The surface that this nanobody covers on SarZ, an HTH-type transcriptional regulator from Bacilli, is mostly helical and rich in acidic side chains. Glutamates lie beside a small hydrophobic patch of phenylalanine, leucine and isoleucine, while a loop presents a histidine and a tryptophan. The binder's CDR3 spans these features, with CDR1 on the helices and CDR2 and part of the framework around the loop.

Target sequence: MEKNIGRLVKKASNQLGREFDQFAKPYDLTGTQMSIIDFLSHDWKEEYFQQDIEKEFNIQRSTTTVLLQRMEKKELIYRQVSQKDARQKSVHLTQKAQDLVAECRSYFQLQEKELEERFSEDEIAIFEKILDYYVKKK

Starting binder sequence: EVQLVESGGGLVQPGRSLTLSCAASGSTLSIYAVGWYRQAPGKQRELVAAIYDDDTNYADSVKGRFTISRDNAKNSIYLQMNSLRPEDTALYYCARQGWFSSRFGYWGQGTQVTVSS

Structure prediction before any mutation:
Amino acid sequence: MEKNIGRLVKKASNQLGREFDQFAKPYDLTGTQMSIIDFLSHDWKEEYFQQDIEKEFNIQRSTTTVLLQRMEKKELIYRQVSQKDARQKSVHLTQKAQDLVAECRSYFQLQEKELEERFSEDEIAIFEKILDYYVKKK
Amino acid sequence: EVQLVESGGGLVQPGRSLTLSCAASGSTLSIYAVGWYRQAPGKQRELVAAIYDDDTNYADSVKGRFTISRDNAKNSIYLQMNSLRPEDTALYYCARQGWFSSRFGYWGQGTQVTVSS
């Protein structure tokens, strides 16, 4: 039976998602929630807004709104009037979520190491090129 | 292995310009967040400028003076530093986002910029 590359891509994405969900489960989190914690912990911007999360994770506004409400209810994030625009609210990590950043980083560091150990630089570069084509394809 | 190599640092007089370059091997820069950090002696490393996709971000202290840019064909990023001041003196590092984490996880060795009369 021949492999279907489109199904293989979907299966690979699902497998990575399940592994991250399993890691996040002891913390009463989904993998997506831990990914957002990781994203918001990044110091490349001073303020993050809901639209930054929508763009980064390629998820619809309504879905992102529900996700952030759940995270707010779990005391993982809070909203604050933006220092740049008083009509907008920025999204910030709570101390509870900040305490989880090191755990999330630890998981990603293991994934980084496994990738480098299993595959050559040339194989990784080819993989990046292929993924970028499909992500940007219209 | 991802390798980031900075170049273009040096000793310059206040008010002059420098262009820093960072060339990457072992990975494609264009699909990740990339940026420049600097660290002065005895101080914490601080973000100078970053680029992701078409978006850029600058520290307040360098806005209007520094410009980050990317050349995807050369797998490189640049920092154009104009109107240099003594407080810009630092070791400048190139950084790339991790493969799985949004945080910067890959760092160059740095290039020294010294601004002095």
């Amino acid at each position: 039976m021949e492999k279907n590359i489109g199904r293989l891509v979907k299966k690979a994405s699902n497998q990575l998602g399940r592994e991250f969900d399993q890691f996040a489960k002891p913390y009463d989190l989904t993998g997506t929630q831990m990914s957002i914690i990781d994203f918001l912990s990044h110091d490349w911007k001073e303020e993050y807004f809901q639209q930054d999360i929508e763009k980064e994770f390629n998820i619809q506004r309504s879905t992102t709104t529900v996700l952030l409400q759940r995270m707010e209810k779990k005391e993982l994030i809070y909203r604050q009037v933006s220092q740049k625009d008083a009509r907008q609210k920025s999204v910030h990590l709570t101390q509870k979520a900040q305490d989880l950043v090191a755990e999330c980083r630890s998981y990603f560091q293991l994934q980084e190491k496994e990738l480098e150990e299993r595959f050559s630089e040339d194989e990784i570069a080819i993989f990046e090129k292929i993924l970028d084509y499909y992500v940007k394809k219209k | 292995e991802v390798q980031l190599v900075e170049s273009g640092g040096g000793l310059v007089q206040p008010g002059r310009s420098l262009t820093l370059s960072c060339a990457a091997s072992g990975s494609t820069l264009s699909i990740y967040a990339v940026g420049w950090y600097r660290q002065a002696p005895g101080k914490q490393r601080e973000l100078v400028a970053a680029i992701y996709d078409d978006d850029t971000n600058y520290a307040d202290s360098v806005k209007g003076r520094f410009t980050i840019s990317r050349d995807n064909a050369k797998n490189s990023i640049y920092l154009q530093m104009n109107s240099l001041r003594p407080e810009d003196t630092a070791l400048y590092y190139c950084a790339r986002q991790g493969w799985f984490s949004s945080r910067f996880g890959y760092w160059g060795q740095g290039t020294q910029v010294t601004v002095s009369s």

Nothing is measured in a lab: both the structures and the effect of each change are computed predictions. Residues are numbered sequentially along each chain, not by an antibody scheme. Each step is made on, and compared with, the best design so far, called the template.

The first step changes Gln97 to Glu in CDR3, where the glutamine only grazes the target's Glu56. The predicted effect is negative, and the starting design remains the template. The glutamate rests against the target's Trp44, while the binder's Asn57 loses its hydrogen bond to that residue's backbone. An added negative charge may be unwelcome so near an acidic residue.

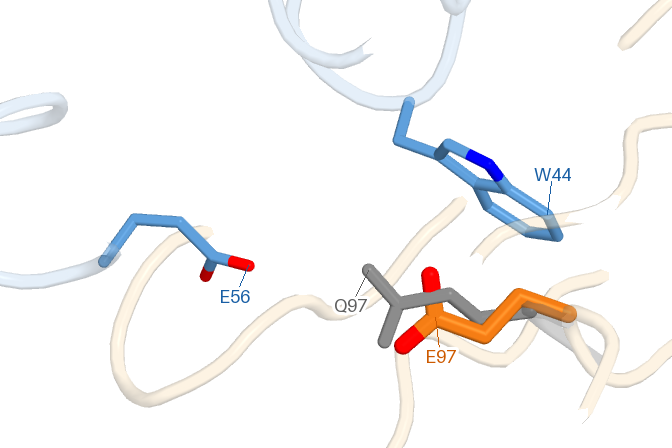
Gln97 to Glu, with the old side chain in gray, the new one in orange, and the target's Trp44 and Glu56 in blue. Throughout, dashed lines are the polar contacts of just the one model drawn; the text goes by what most predictions agree on, which may be fewer bonds.

Ser101 to Tyr replaces a CDR3 serine that hydrogen-bonds to the target's Asp38 and lies against its Phe108. The predicted effect is strongly negative, so the serine stays. The variant cannot be placed on the target with confidence, which suggests that a site suited to a small hydroxyl side chain has no room for a ring.

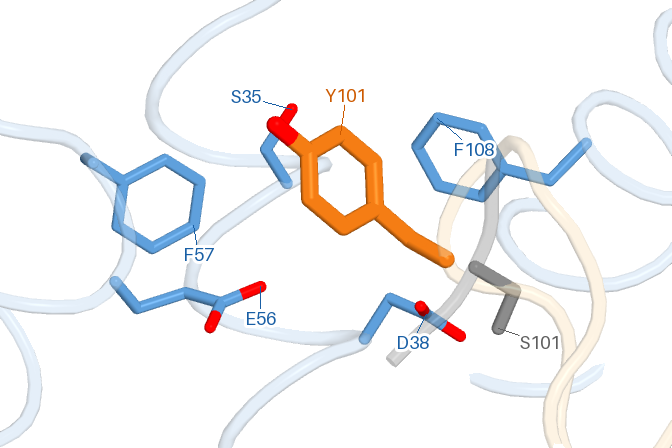
Ser101 to Tyr, with the target's Ser35, Asp38, Glu56, Phe57 and Phe108.

Gly98 to Leu adds a side chain where CDR3 just brushes the target's Glu112. This has a negative predicted effect and is dropped. The leucine packs against Glu112, but the binder's Tyr106 ceases to do so, and the added bulk may simply crowd out an existing contact.

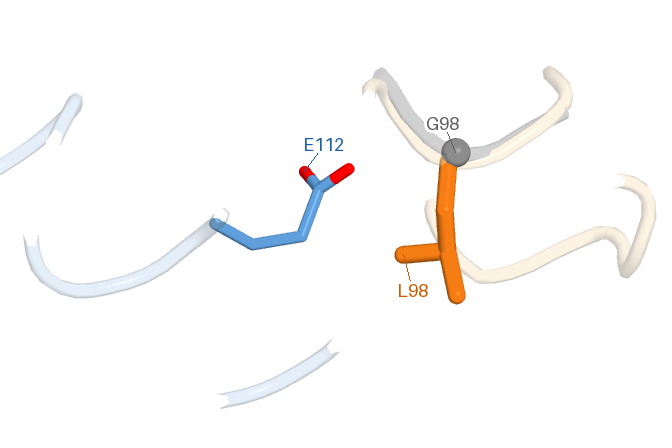
Gly98 to Leu, beside the target's Glu112.

The next step changes Trp99 to Arg in CDR3. The tryptophan lies across the target's Glu112, Leu115, Glu116 and Ile124, hydrogen-bonding to Glu128 and, through its backbone, to Glu112. The predicted effect is positive, and the variant becomes the template. Arginine keeps the backbone bond and the packing against Glu112 and Ile124, and forms salt bridges with Glu112, Glu116 and Glu128. The binder's Tyr106 also gains a hydrogen bond to Glu116. Arginine probably suits this site because its long stem retains some packing while its charged tip complements the glutamates.

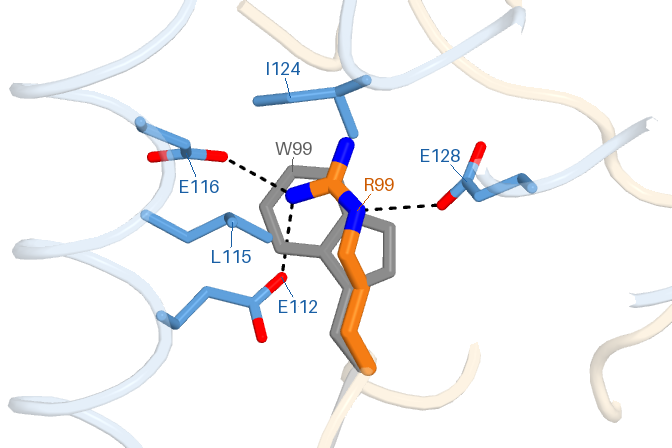
Trp99 to Arg, among the target's Glu112, Leu115, Glu116, Ile124 and Glu128.

In CDR1, Ile31 to Phe enlarges a residue that touches the target's Glu128 and Asp132. The predicted effect is neutral, and the template keeps isoleucine. The ring contacts only Asp132, so more hydrophobic bulk seems to offer little on this acidic stretch.

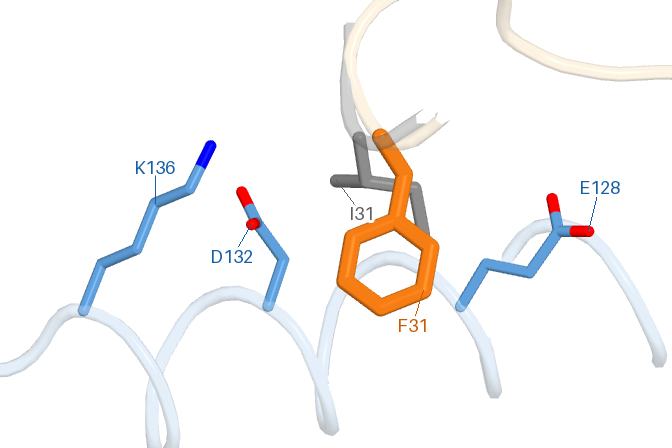
Ile31 to Phe, with the target's Glu128, Asp132 and Lys136.

A combined step changes Tyr52 to Lys in CDR2, with Gln97 to Glu and Arg103 to Ser in CDR3. Tyr52 rests on the target's Trp44, and Gln97 has no stable contact. Arg103 hydrogen-bonds to the target's Ser41 and touches its Val101, but sits near the like charge of its Arg105. Together the changes have a positive predicted effect, and all enter the template.

Lys52 stays on Trp44 and forms a salt bridge with the target's Glu56, Ser103 lies against Arg105, and Glu97 has no steady partner. The binder's Asp53 gains a salt bridge to the target's Lys136. Better charge matching at positions 52 and 103 is a plausible reason, although neither change is isolated. Glu97, unfavorable alone in the first step, may just be carried along.

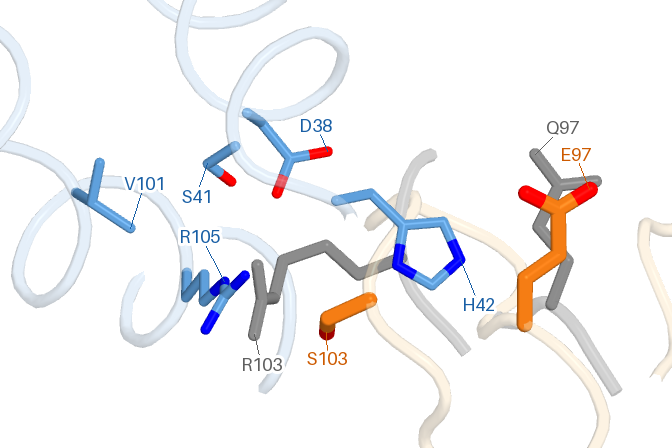
Arg103 to Ser and Gln97 to Glu, with the target's Asp38, Ser41, His42, Val101 and Arg105.

Gly26 to Met in CDR1 comes with Phe100 to Tyr and Ser102 to Arg in CDR3. Gly26 skims the target's Glu121. Phe100 nestles among the target's Phe108, Gln111, Glu112 and Leu115, while Ser102 makes backbone hydrogen bonds to the target's Asp38 and His42 and touches its Phe39. The predicted effect is strongly negative, and none is kept. The binder shifts: Met26 meets the target's Asp122, Tyr100 lies on its Gln109 and Glu112, and Arg102 approaches its Arg105. Lost hydrophobic packing and charge repulsion could both contribute.

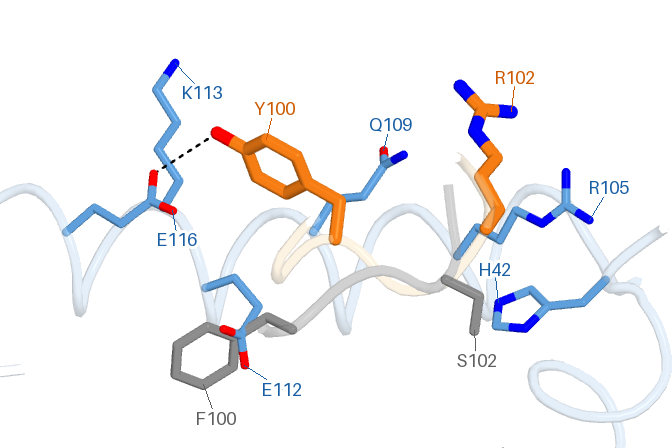
Phe100 to Tyr and Ser102 to Arg near the target's His42, Arg105, Gln109 and Glu112, with the old binder laid onto the new pose.

Another step joins Lys52 to Tyr, Arg99 to Trp and Ser103 to Lys. The old residues respectively pair with the target's Glu56, bridge its glutamate cluster and touch its Arg105. With a strongly negative predicted effect, the set is discarded. Tyr52 hydrogen-bonds to Glu56 and Trp99 resumes its original contacts, but the salt bridges at both positions are gone, and Lys103 lies against Arg105. Poorer charge matching is the likely cause, though it cannot be assigned to one change.

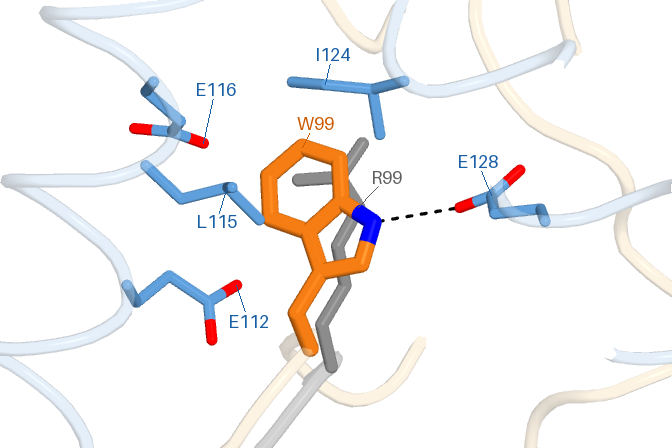
Arg99 to Trp, with the target's Glu112, Leu115, Glu116, Ile124 and Glu128.

Arg99 to Tyr, on its own, replaces the residue that bridges the target's Glu112, Glu116 and Glu128. The predicted effect is neutral, and arginine remains. Tyrosine keeps the backbone bond and packs along the target's Glu112, Leu115, Glu116 and Ile124, while the binder's Arg96 forms a salt bridge with Glu128. Broader packing and this substitute pairing may offset the lost charge.

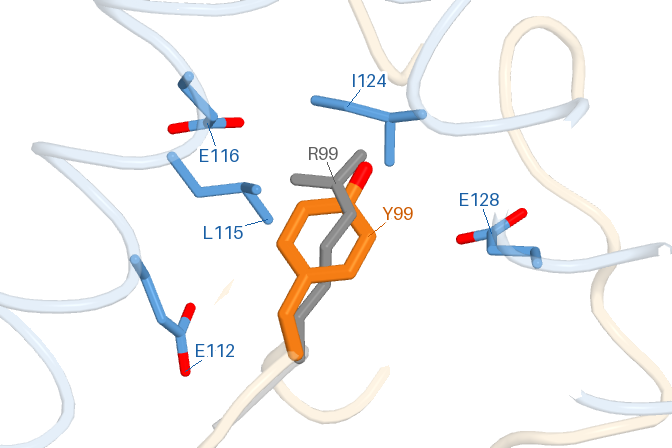
Arg99 to Tyr, beside the target's Glu112, Leu115, Glu116, Ile124 and Glu128.

Gly26 to Arg, Ile51 to Met and Ser102 to Leu are made together. Gly26 and CDR2's Ile51 have only marginal contact, with the target's Glu121 and Trp44 respectively, whereas Ser102 engages its Asp38, Phe39 and His42. The predicted effect is negative, leaving the template unchanged. Arg26 forms a salt bridge with the target's Asp122, Met51 stays marginal, and Leu102 keeps the backbone bonds while touching the target's Phe39 and Glu56. The binder's Asp53 loses its salt bridge. A nonpolar side chain against Glu56 may be costly, but the changes cannot be separated.

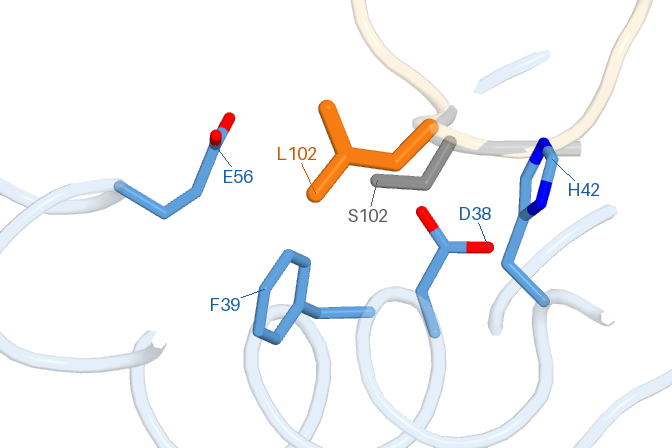
Ser102 to Leu, with the target's Asp38, Phe39, His42 and Glu56.

Phe100 to Thr replaces the ring that sits among the target's Phe108, Gln111, Glu112 and Leu115. Here the predicted effect is strongly negative, and phenylalanine is retained. Threonine touches only the target's Gln109, the binder moves, and its Arg99 loses the backbone bond to Glu112. A short polar side chain apparently cannot hold CDR3 on this patch.

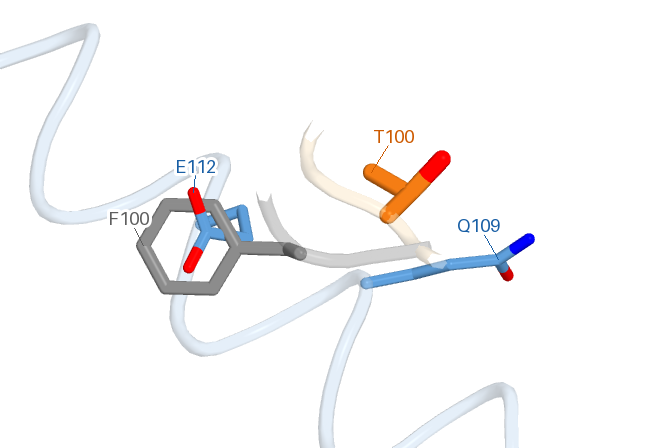
Phe100 to Thr near the target's Gln109 and Glu112, with the old binder laid onto the new pose.

Gly98 to Ala revisits the glycine that brushes the target's Glu112. The change is neutral in its predicted effect and is not adopted. Alanine likewise makes little contact, so a methyl group seems to fit where the larger leucine interferes.

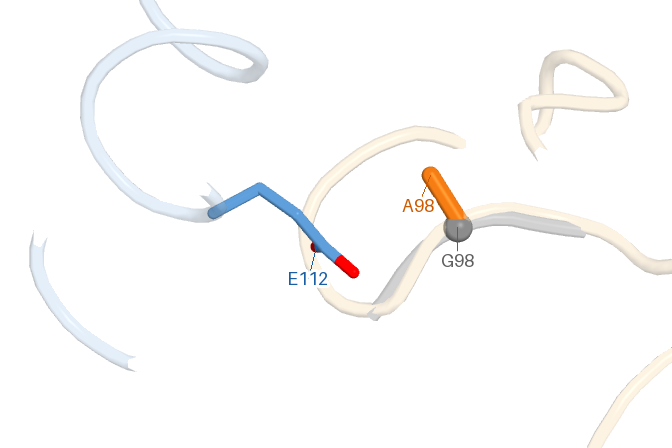
Gly98 to Ala, beside the target's Glu112.

In CDR2, Asp53 to Gly removes the side chain paired with the target's Lys136. The predicted effect is neutral, and aspartate stays. Glycine makes no lasting contact, while the binder's Phe104 gains a backbone hydrogen bond to the target's His42. The salt bridge may contribute little, or its loss may be offset.

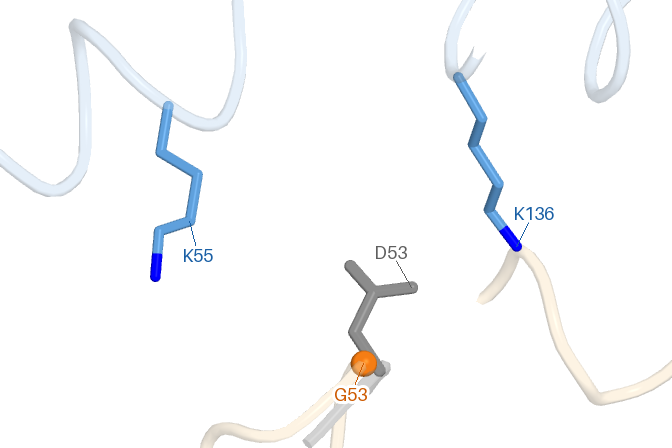
Asp53 to Gly, with the target's Lys55 and Lys136.

Phe100 to Gly removes the side chain that contacts the target's Phe108, Gln111, Glu112 and Leu115. A strongly negative predicted effect keeps it out of the template. No reliable binding pose emerges, which, together with the threonine result, suggests that the ring anchors the interface.

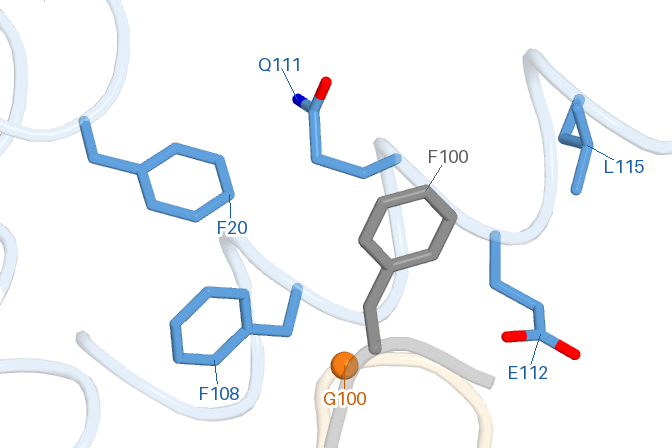
Phe100 to Gly, laid onto the earlier design's pose, with the target's Phe20, Phe108, Gln111, Glu112 and Leu115.

Asp55 to Thr changes a CDR2 residue that forms a salt bridge with the target's Lys55. The predicted effect is neutral, so the template stands. Threonine scarcely reaches the lysine, while the binder's Phe104 gains contacts with the target's His42 and Trp44. This salt bridge also appears dispensable.

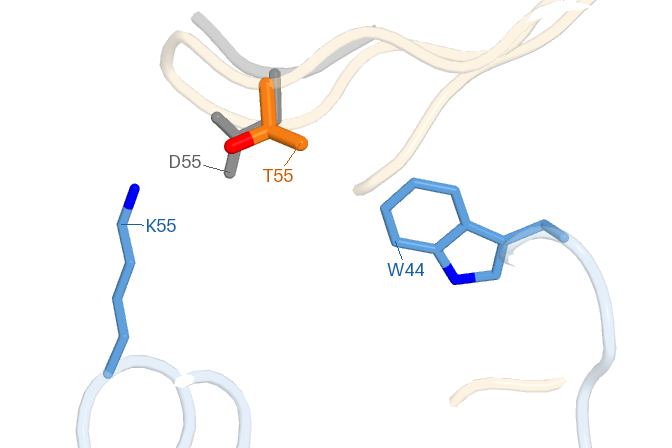
Asp55 to Thr, with the target's Trp44 and Lys55.

Arg99 to His again replaces the partner of the target's Glu112, Glu116 and Glu128. Its predicted effect is strongly negative, and arginine is kept. Histidine hydrogen-bonds to Glu112 and Glu128 and touches the target's Leu115, but misses Glu116 and Ile124. Being shorter and mostly uncharged, it probably supplies neither the charge of arginine nor the broad packing of tyrosine.

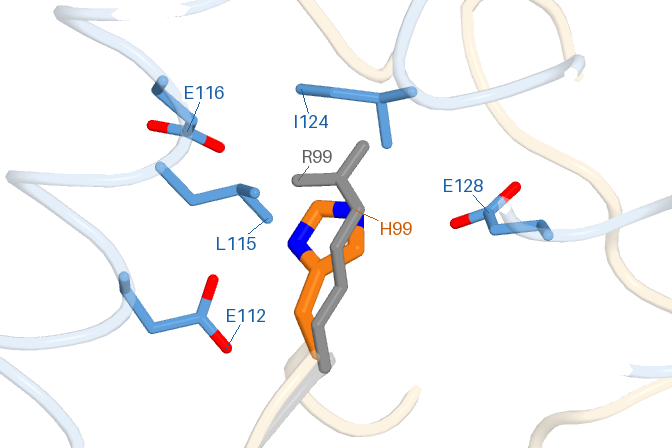
Arg99 to His, among the target's Glu112, Leu115, Glu116, Ile124 and Glu128.

Asn57 to Asp alters a CDR2 residue hydrogen-bonded to the backbone of the target's Trp44. The predicted effect is neutral, and asparagine remains. Aspartate instead bonds to the backbone of the target's Glu46 and lies against its Lys45, apparently an even exchange.

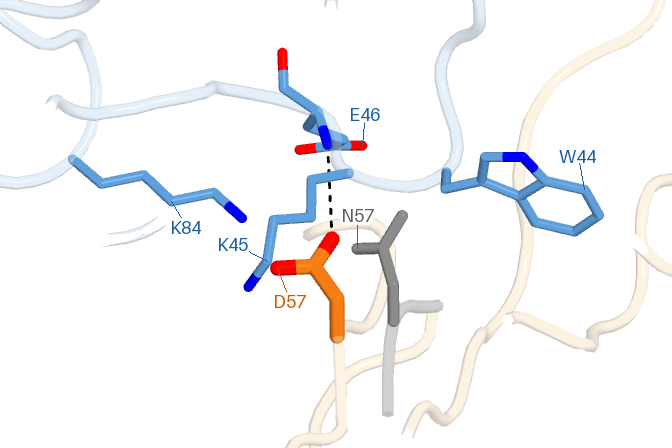
Asn57 to Asp, with the target's Trp44, Lys45, Glu46 and Lys84.

Phe104 to Val shrinks a CDR3 residue that rests on the target's His42. The predicted effect is positive, and the change joins the template. Valine packs against the target's Trp44, as does the binder's framework Tyr37, which also gains a hydrogen bond to His42. In exchange, the binder's Lys52 leaves Trp44 and its Ser102 loses the backbone bond to His42. The smaller side chain may let the target loop settle closer to the framework.

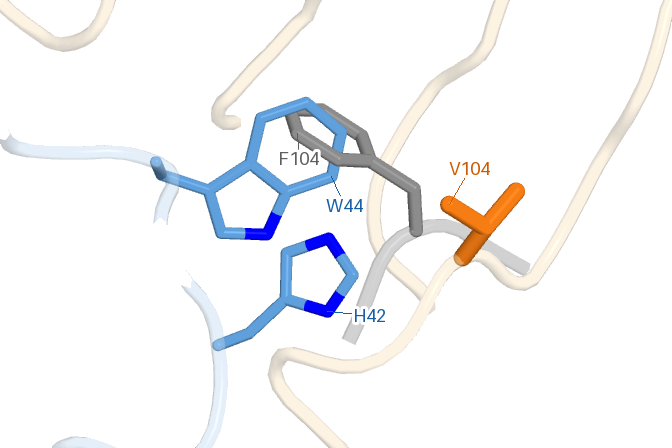
Phe104 to Val, with the target's His42 and Trp44.

This template is the best design overall, carrying Tyr52 to Lys, Gln97 to Glu, Trp99 to Arg, Arg103 to Ser and Phe104 to Val. Relative to the start, the predicted effect is strongly positive, and the interface is modelled with confidence.

Final binder sequence: EVQLVESGGGLVQPGRSLTLSCAASGSTLSIYAVGWYRQAPGKQRELVAAIKDDDTNYADSVKGRFTISRDNAKNSIYLQMNSLRPEDTALYYCAREGRFSSSVGYWGQGTQVTVSS

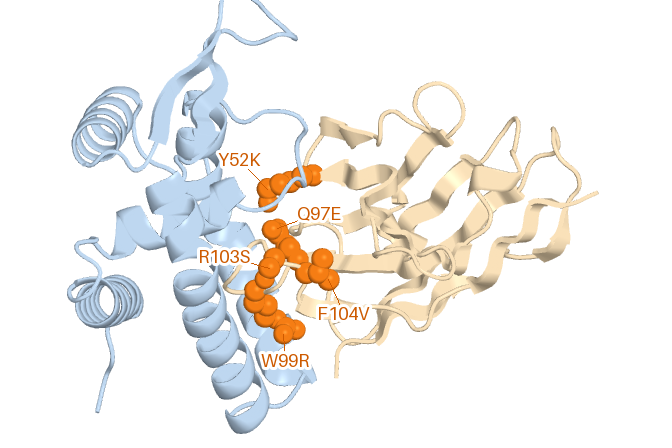
The whole final complex, with the target in pale blue, the binder in pale orange, and side chains that differ from the start as orange spheres.

The predictions favor an interface carried by CDR3. Binder position 100 calls for phenylalanine against the target's Phe108 and Leu115, and small replacements are very costly. Position 99 suits arginine reaching the target's Glu112, Glu116 and Glu128; tyrosine does about as well, tryptophan less well and histidine far less well. Compact residues are favored nearby: glycine or alanine at 98, serine at 101, and valine at 104, facing the target's Trp44.

On the less direct evidence of combined changes, the predictions also favor serines at 102 and 103 and a lysine at 52 paired with the target's Glu56. The binder's salt bridges from Asp53 and Asp55 can each be given up. The things to avoid are bulk at 98 or 101, loss of the ring at 100 and, probably, positive charge beside the target's Arg105, even on a surface that is acidic overall.